Researcher: The target is a gamma-butyrobetaine hydroxylase-like N-terminal domain-containing protein from Magnetococcales: MKLDQTRFGSAHLPTEIRQISAEKVLEITWENGLKSRYSMEALRVFCPCAECRGHTPDQKKLIDGKLDVTLKMIEPVGHYAVRLGFSDDHDSGIYDWEMLFDLDENMETYWKGYEAELQQAGKRRRPSVFAIKVV

The starting design is a 64-residue minibinder: QFREKIYPDDSVKYIEPLRVERKGNYIYFYYRYITKDGIIFYLTIEITPDEDGDEDIRLRWRRQ

Structure prediction before any mutation:
Amino acid sequence: MKLDQTRFGSAHLPTEIRQISAEKVLEITWENGLKSRYSMEALRVFCPCAECRGHTPDQKKLIDGKLDVTLKMIEPVGHYAVRLGFSDDHDSGIYDWEMLFDLDENMETYWKGYEAELQQAGKRRRPSVFAIKVV
Amino acid sequence: QFREKIYPDDSVKYIEPLRVERKGNYIYFYYRYITKDGIIFYLTIEITPDEDGDEDIRLRWRRQ
């Protein structure tokens, strides 16, 4: 849900977005000069699309195995969001500026919660690599 | 190669491609956004190869 605030009271507008492929990072520079950096994994893990987030909190998917994911598409959506496409072909998330700012501001808490969910589910950030045995 | 794609949304009346420039290994795309309430923004998309042969992408917005 987007906050209904004035531009001065909620200056969550980017002036620049950089995809930095060597670091697997998306960097946002905001109008107030602050910079936010997002790992491509974190953006994939916290994708806001209906498939990943669900319509209610209990429908939220636990996304695992995305440690090495990269961005392959950044598509501006008007002047209020970007759509991100990832190397696993997931491309349905629209990331508005409020969501991105909240994600950076609260990343430590969200990431600790994510890691706890992975541990409880017996899942990992690393992709599974198994030899397929033909019987 | 990865390409940026721009599409209108409910708040945007028109997106006008302005020009494409090449300066060395850099490719620049320039766009003008006009919102339904008449606000004008400019978007520049810069694409460069990085040292590993992947592309780095930079988007810049400027309000008129």
């Amino acid at each position: 849900m987007k906050l209904d605030q004035t531009r001065f009271g909620s200056a969550h507008l980017p002036t620049e977005i950089r995809q930095i492929s060597a670091e697997k990072v998306l960097e946002i520079t905001w109008e107030n000069g602050l910079k936010s950096r997002y790992s491509m994994e974190a953006l994939r893990v916290f994708c806001p699309c209906a498939e990943c987030r669900g319509h209610t909190p209990d429908q939220k998917k636990l996304i695992d195995g995305k440690l090495d994911v990269t961005l392959k598409m950044i598509e501006p959506v008007g002047h209020y969001a970007v759509r991100l496409g990832f190397s696993d072909d997931h491309d349905s998330g629209i990331y508005d500026w409020e969501m991105l700012f909240d994600l950076d501001e609260n990343m430590e808490t969200y990431w600790k919660g994510y890691e706890a969910e992975l541990q409880q589910a017996g899942k990992r950030r690393r992709p599974s690599v198994f030899a397929i045995k033909v019987v | 190669q990865f390409r940026e794609k721009i599409y209108p949304d409910d708040s945007v009346k028109y997106i006008e491609p302005l020009r494409v420039e090449r300066k060395g290994n850099y490719i620049y795309f320039y766009y003008r956004y006009i919102t339904k309430d008449g606000i004008i923004f400019y978007l520049t998309i810069e694409i460069t190869p990085d040292e590993d042969g992947d592309e780095d992408i930079r988007l810049r917005w400027r309000r008129q």

Where do they meet?

Modeller: The binder's fourth strand pairs with the target strand running from Thr15 to Gln19, while other binder residues cover the target's Ile74 to Tyr80 stretch. All structures and binding effects here come from computation, not experiment. Target residues are marked as such; the rest are the binder's.

Researcher: What does Arg58→Tyr do?

Modeller: It is predicted to be damaging. Arginine forms a salt bridge with target Glu16, whereas tyrosine only rests against target Arg18, and the pose shifts. That bridge apparently outweighs any repulsion between the arginines.

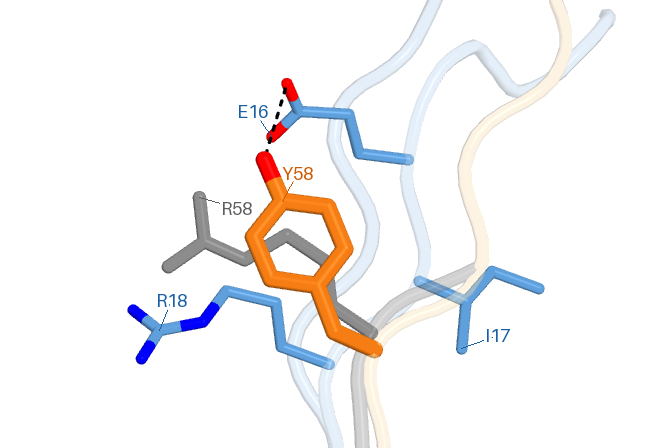
Arg58→Tyr, old side chain gray and new orange, with target Glu16, Ile17 and Arg18 in blue. Throughout, dashed lines are the polar contacts of just the one model drawn; some don't hold up in repeat predictions, and the text doesn't count them.

Researcher: And Phe2→Tyr, Tyr7→Leu and Trp61→Asn together?

Modeller: They are predicted to be severely damaging, leaving no reliable pose. Originally Phe2 meets target Ile74, Tyr7 target Glu75, and Trp61 target Pro14, Ile17 and Trp97. Asparagine would cover that nonpolar patch poorly, though this variant cannot apportion blame.

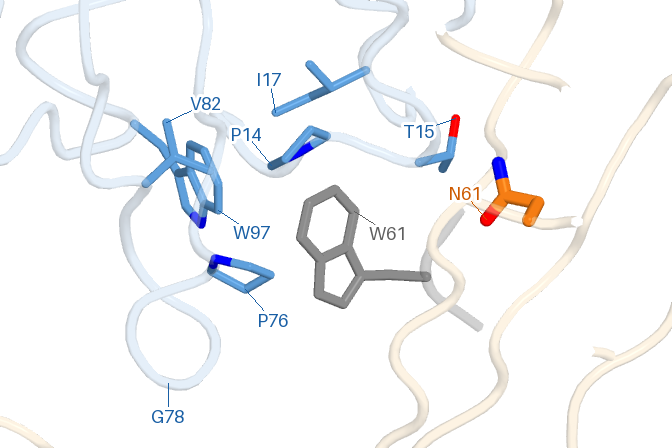
Trp61→Asn, overlaid on the earlier pose, with target Pro14, Ile17 and Trp97.

Researcher: What about Trp61→Leu alone?

Modeller: This swap is predicted to be severely damaging, with no dependable placement. Leucine is still hydrophobic, so the patch probably needs the broad, flat surface of tryptophan's ring.

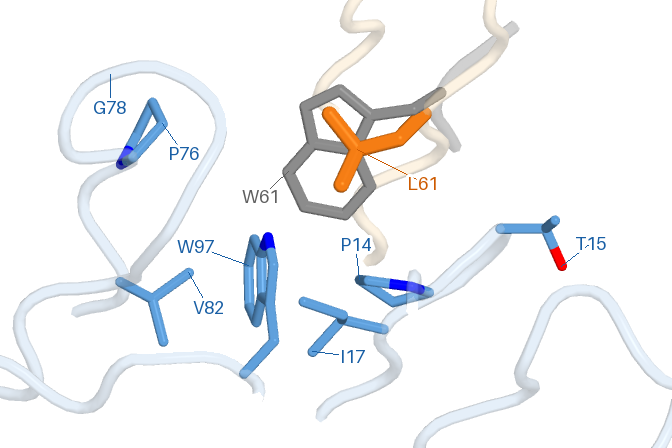
Trp61→Leu beside target Pro14, Ile17 and Trp97.

Researcher: Phe2→Tyr and Trp61→Asn with Asp50→Asn?

Modeller: Severely damaging, the prediction says, and the complex is again uncertain. Asp50 only grazes target Ser21 and Ala22, so the missing tryptophan is the likelier cause.

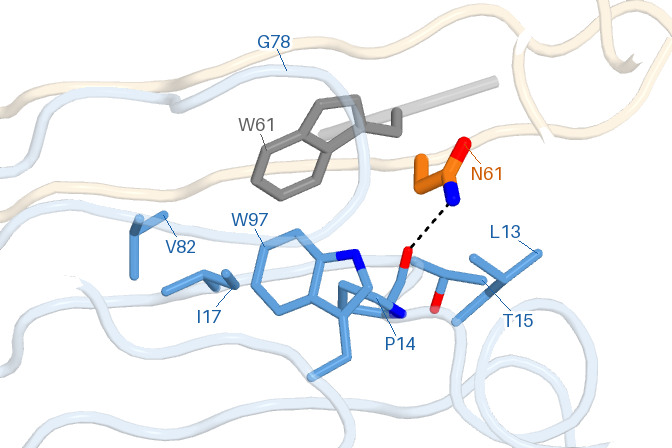
Trp61→Asn near target Leu13, Pro14, Ile17 and Trp97.

Researcher: How does Leu59→Phe fare?

Modeller: It is predicted to be damaging. Phenylalanine keeps leucine's backbone bond to target Ile17 and its contacts with target Ile74 and Pro76, and adds packing against target Ile17. The contacts don't explain the decline.

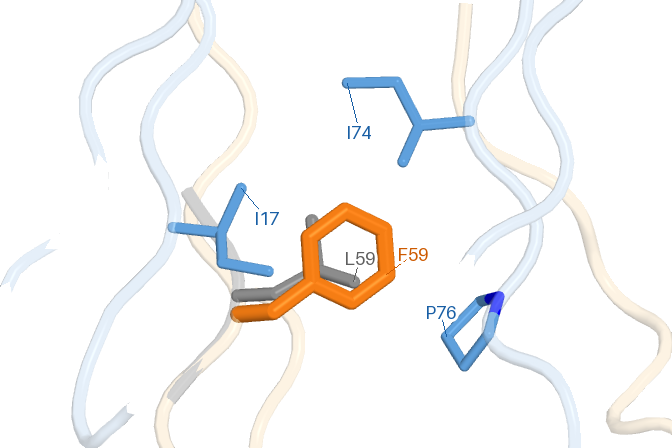
Leu59→Phe among target Ile17, Ile74 and Pro76.

Researcher: And Phe41→Trp?

Modeller: That is predicted to be strongly advantageous, and it enters the working design. Either ring reaches target His79 from the third strand, but now Thr35 also meets that histidine, and Tyr33 leaves target Gly78 to pack against the histidine and hydrogen-bond with it. The larger ring may help seat this target loop against the binder's sheet.

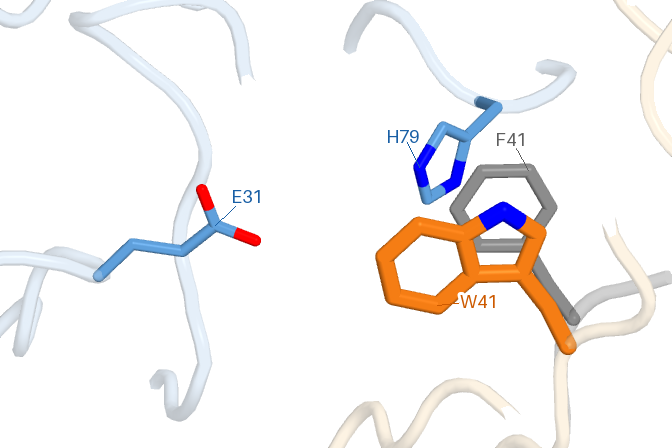
Phe41→Trp with target Glu31 and His79.

Researcher: What happens with Asp37→Lys?

Modeller: It is predicted to be severely damaging. Neither loop residue touches the target consistently, yet the binder moves, losing hydrogen bonds from Tyr33 to target His79 and from Asp56 to target Ser21. The charge reversal presumably acts indirectly.

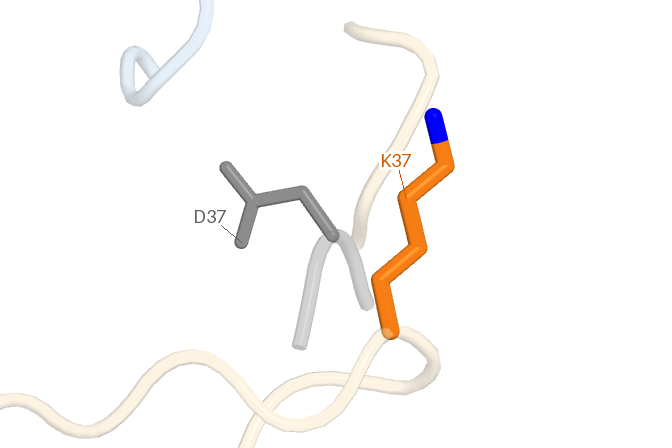
Asp37→Lys, with the old binder overlaid on the new pose.

Researcher: Lys5→Arg, Ile6→Leu and Tyr7→Lys?

Modeller: The combination is predicted to be damaging. Ile6 lies against target Pro76 and Gly78, and Tyr7 against target Val77; afterwards leucine merely brushes the proline, and positions 5 and 7 make no lasting contact. The loop seems to lose useful nonpolar packing.

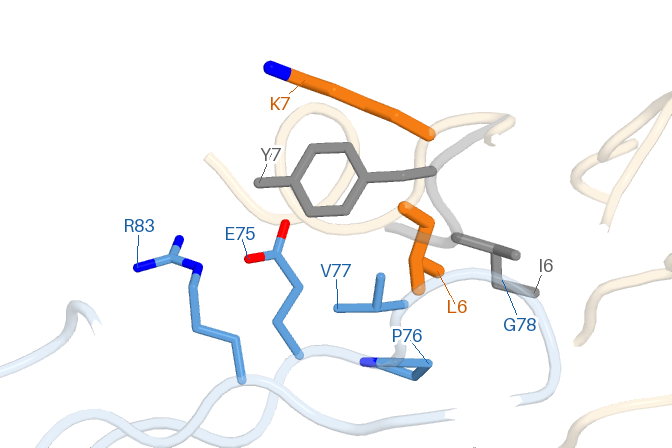
Ile6→Leu and Tyr7→Lys near target Pro76, Val77 and Gly78.

Researcher: And Ile6→Gln by itself?

Modeller: It too is predicted to be damaging. Polar glutamine lets go of target Pro76 and Gly78 and the pose changes, suggesting that this surface prefers isoleucine's compact hydrocarbon.

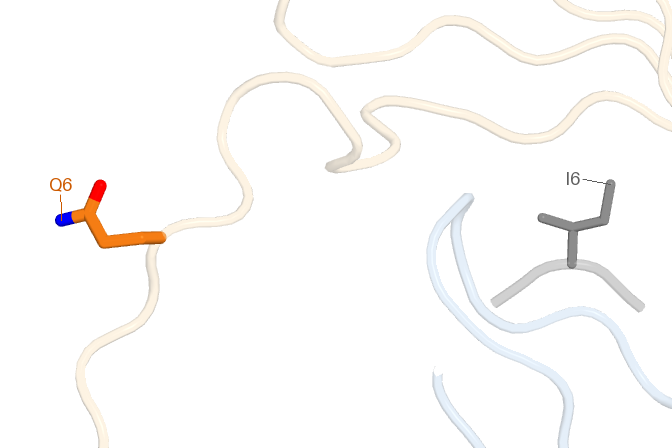
Ile6→Gln, with the old binder superposed on the new pose.

Researcher: What of Asp10→Glu, Asp50→Asn and Ile57→Val?

Modeller: Together they are predicted to be advantageous, and all three join Trp41 in the working design. Valine gives up packing against target Gln19 and Ile74, but keeps the backbone pairing with that glutamine and adds another hydrogen bond to it. Asp54 gains a salt bridge to target Lys72, and Asp56 settles against target Gln19 and Ser21. Positions 10 and 50 stay peripheral. The strand may fit better, but no single swap can be credited.

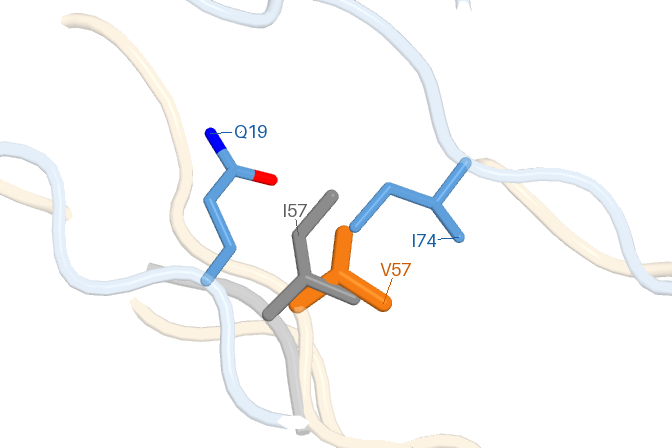
Ile57→Val beside target Gln19 and Ile74.

Researcher: Asn50→Tyr, Leu59→Thr and Trp61→Leu?

Modeller: This variant is predicted to be severely damaging, with no trustworthy pose. Leucine at 61 already did such harm alone, and polar threonine may also cover target Ile17 and Pro76 less well than Leu59.

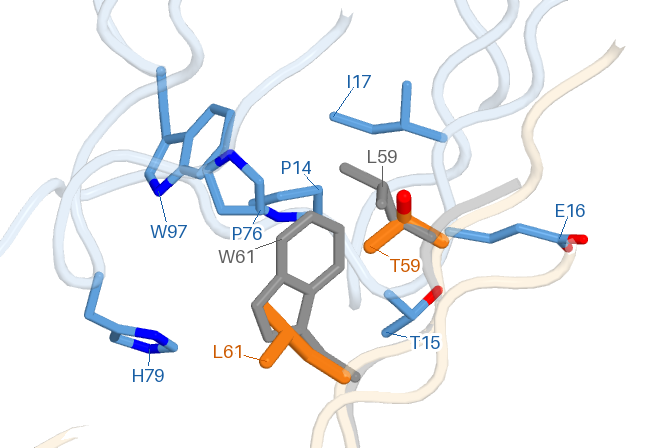
Trp61→Leu and Leu59→Thr, overlaid on the earlier pose, with target Ile17, Pro76 and Trp97.

Researcher: How about Ser11→Ile, Trp41→Thr and Arg60→Tyr?

Modeller: They are predicted to be severely damaging. Target His79 loses both Ser11's hydrogen bond to its backbone and Trp41's packing, and the binder shifts. Tyrosine still touches target Glu16 but cannot replace Arg60's salt bridge. Any of these losses could contribute.

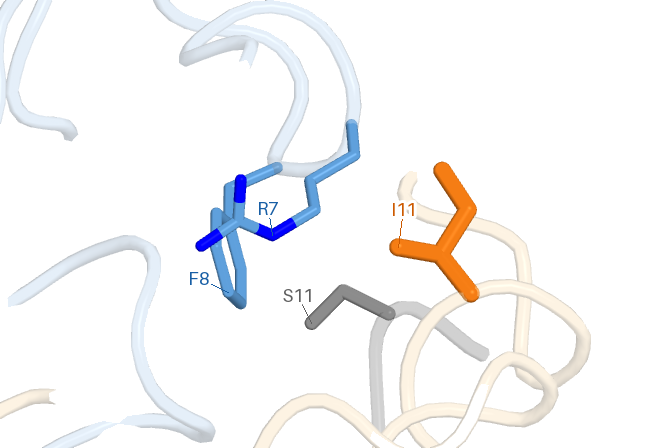
Ser11→Ile, old binder overlaid on the new pose, with target Arg7 and Phe8.

Researcher: Thr35→Lys, Leu43→Pro and Glu55→Asp?

Modeller: The predicted effect is severely damaging, and no clear pose emerges. Beforehand, Thr35 meets target His79, Leu43 meets target Pro76, and Glu55's backbone bonds to target Gln19. Proline lacks an amide hydrogen and may disrupt the third strand.

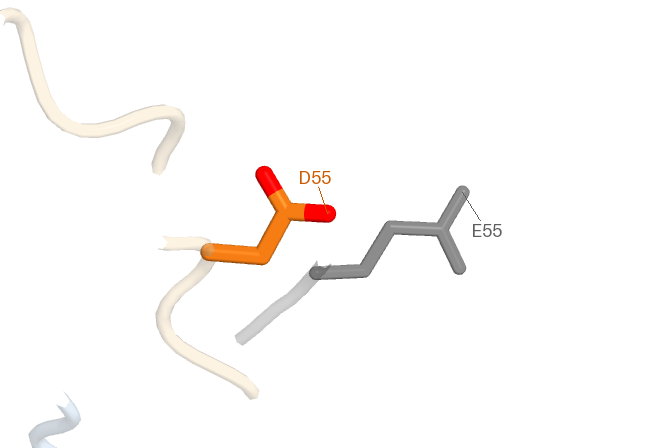
A close view of Glu55→Asp.

Researcher: And Val12→Ile?

Modeller: It is predicted to be tolerated, with essentially no change, so the working design keeps valine. Both side chains lie against target Gly78 and His79; the extra carbon apparently fits but adds little.

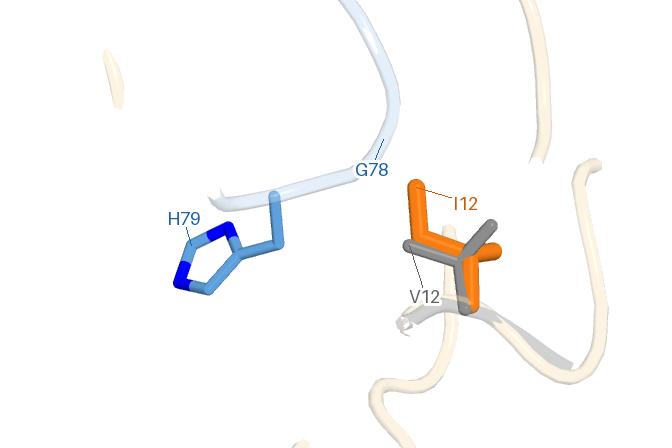
Val12→Ile beside target Gly78 and His79.

Researcher: Arg3→Val, Trp41→Ser and Trp61→Leu?

Modeller: These are predicted to be severely damaging. Serine scarcely reaches target His79. Leucine retains the backbone bond to target Thr15 but packs only against target Ile17, abandoning target Pro14 and Trp97. Position 3 has no stable contact either way, so the lost rings are the probable cause.

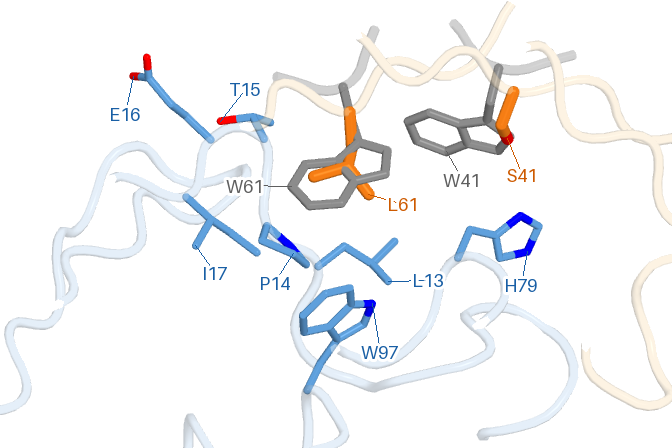
Trp61→Leu and Trp41→Ser with target Pro14, Ile17, His79 and Trp97.

Researcher: What about Asp9→Thr, Val57→Gln and Arg58→Gln?

Modeller: That set is predicted to be severely damaging. In an altered pose, position 9 trades target Tyr80 for target Glu75, position 57 stops pairing with target Gln19, and position 58 loses its bridge to target Glu16. The strand pairing seems to loosen.

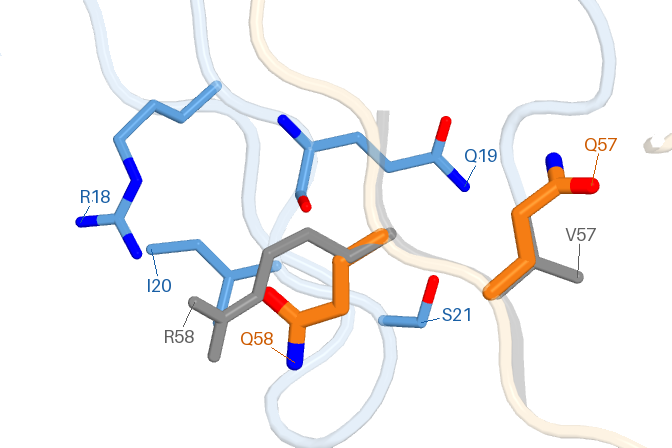
Val57→Gln and Arg58→Gln, old binder overlaid on the new pose, with target Arg18, Gln19 and Ser21.

Researcher: Asn50→Thr, Val57→Gly and Arg63→Leu?

Modeller: They are predicted to be severely damaging, and the binder cannot be placed reliably. Flexible glycine may destabilize the strand opposite target Gln19, while leucine cannot form Arg63's salt bridge with target Glu31.

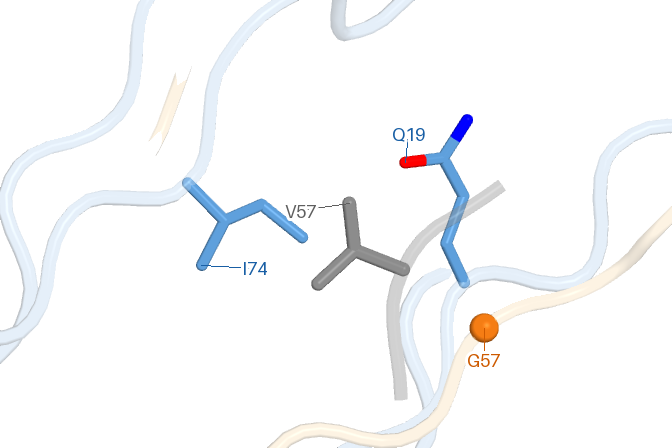
Val57→Gly near target Gln19 and Ile74.

Researcher: And Trp41→Tyr, Arg58→Tyr and Arg63→Tyr?

Modeller: The trio is predicted to be damaging. Tyr41 still meets target His79, Tyr58 hydrogen-bonds to target Glu16 and Arg18, and Tyr63 reaches target Phe8 and Leu13. These contacts apparently cannot offset losing the arginines' salt bridges and Tyr33's hold on target His79.

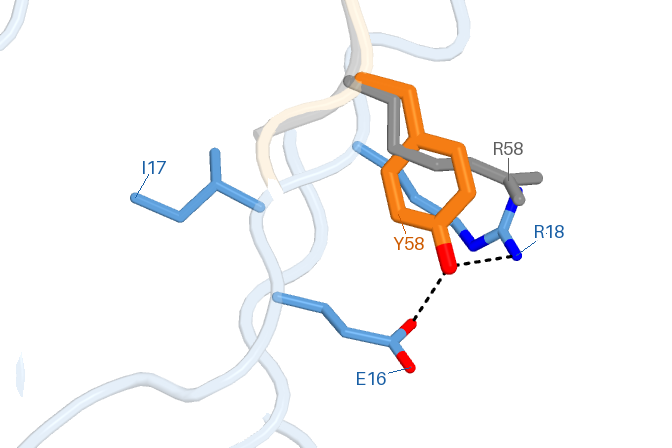
Arg58→Tyr with target Glu16, Ile17 and Arg18.

Researcher: Glu10→Lys, Glu55→Gln and Val57→Ala?

Modeller: This variant is predicted to be severely damaging. The strand slips: position 57 now pairs with target Ile17, and position 55 takes over target Gln19. Ser11 and Tyr33 lose their bonds to target His79, while position 10 remains off the interface. Alanine's weaker strand preference may contribute.

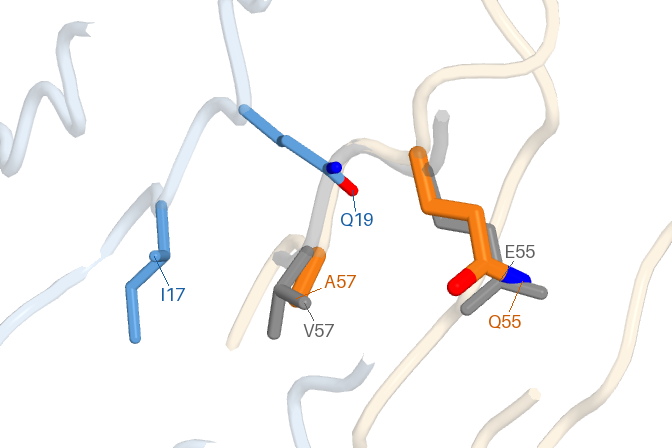
Val57→Ala and Glu55→Gln, old binder overlaid on the new pose, with target Ile17 and Gln19.

Researcher: Which design comes out best?

Modeller: The one carrying Phe41→Trp, Asp10→Glu, Asp50→Asn and Ile57→Val, predicted to bind far better than the start: QFREKIYPDESVKYIEPLRVERKGNYIYFYYRYITKDGIIWYLTIEITPNEDGDEDVRLRWRRQ

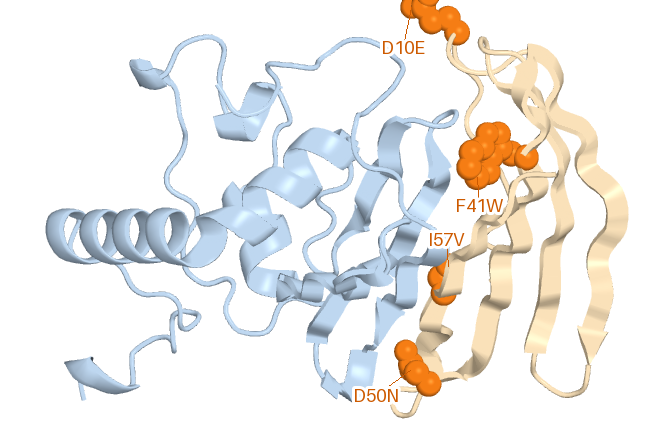
The final complex, target pale blue and binder pale orange, with changed side chains as orange spheres.

Researcher: So what does this target want from a binder?

Modeller: The predictions favor a strand paired in register with target Thr15 to Gln19: a branched hydrophobic residue such as valine at 57, leucine rather than phenylalanine at 59, and above all tryptophan at 61, covering target Pro14, Ile17 and Trp97. They favor arginine at 58 facing target Glu16, and perhaps the salt bridges from Arg60, Arg63 and Asp54, which no variant isolates.

Around target His79, they favor tryptophan at 41, supported by hydrogen bonds from Tyr33 and Ser11, with valine or isoleucine at 12 and nonpolar Ile6 and Leu43 nearby. They disfavor shrinking either tryptophan, lysine at 37 and, less certainly, proline or glycine within the contacting strands.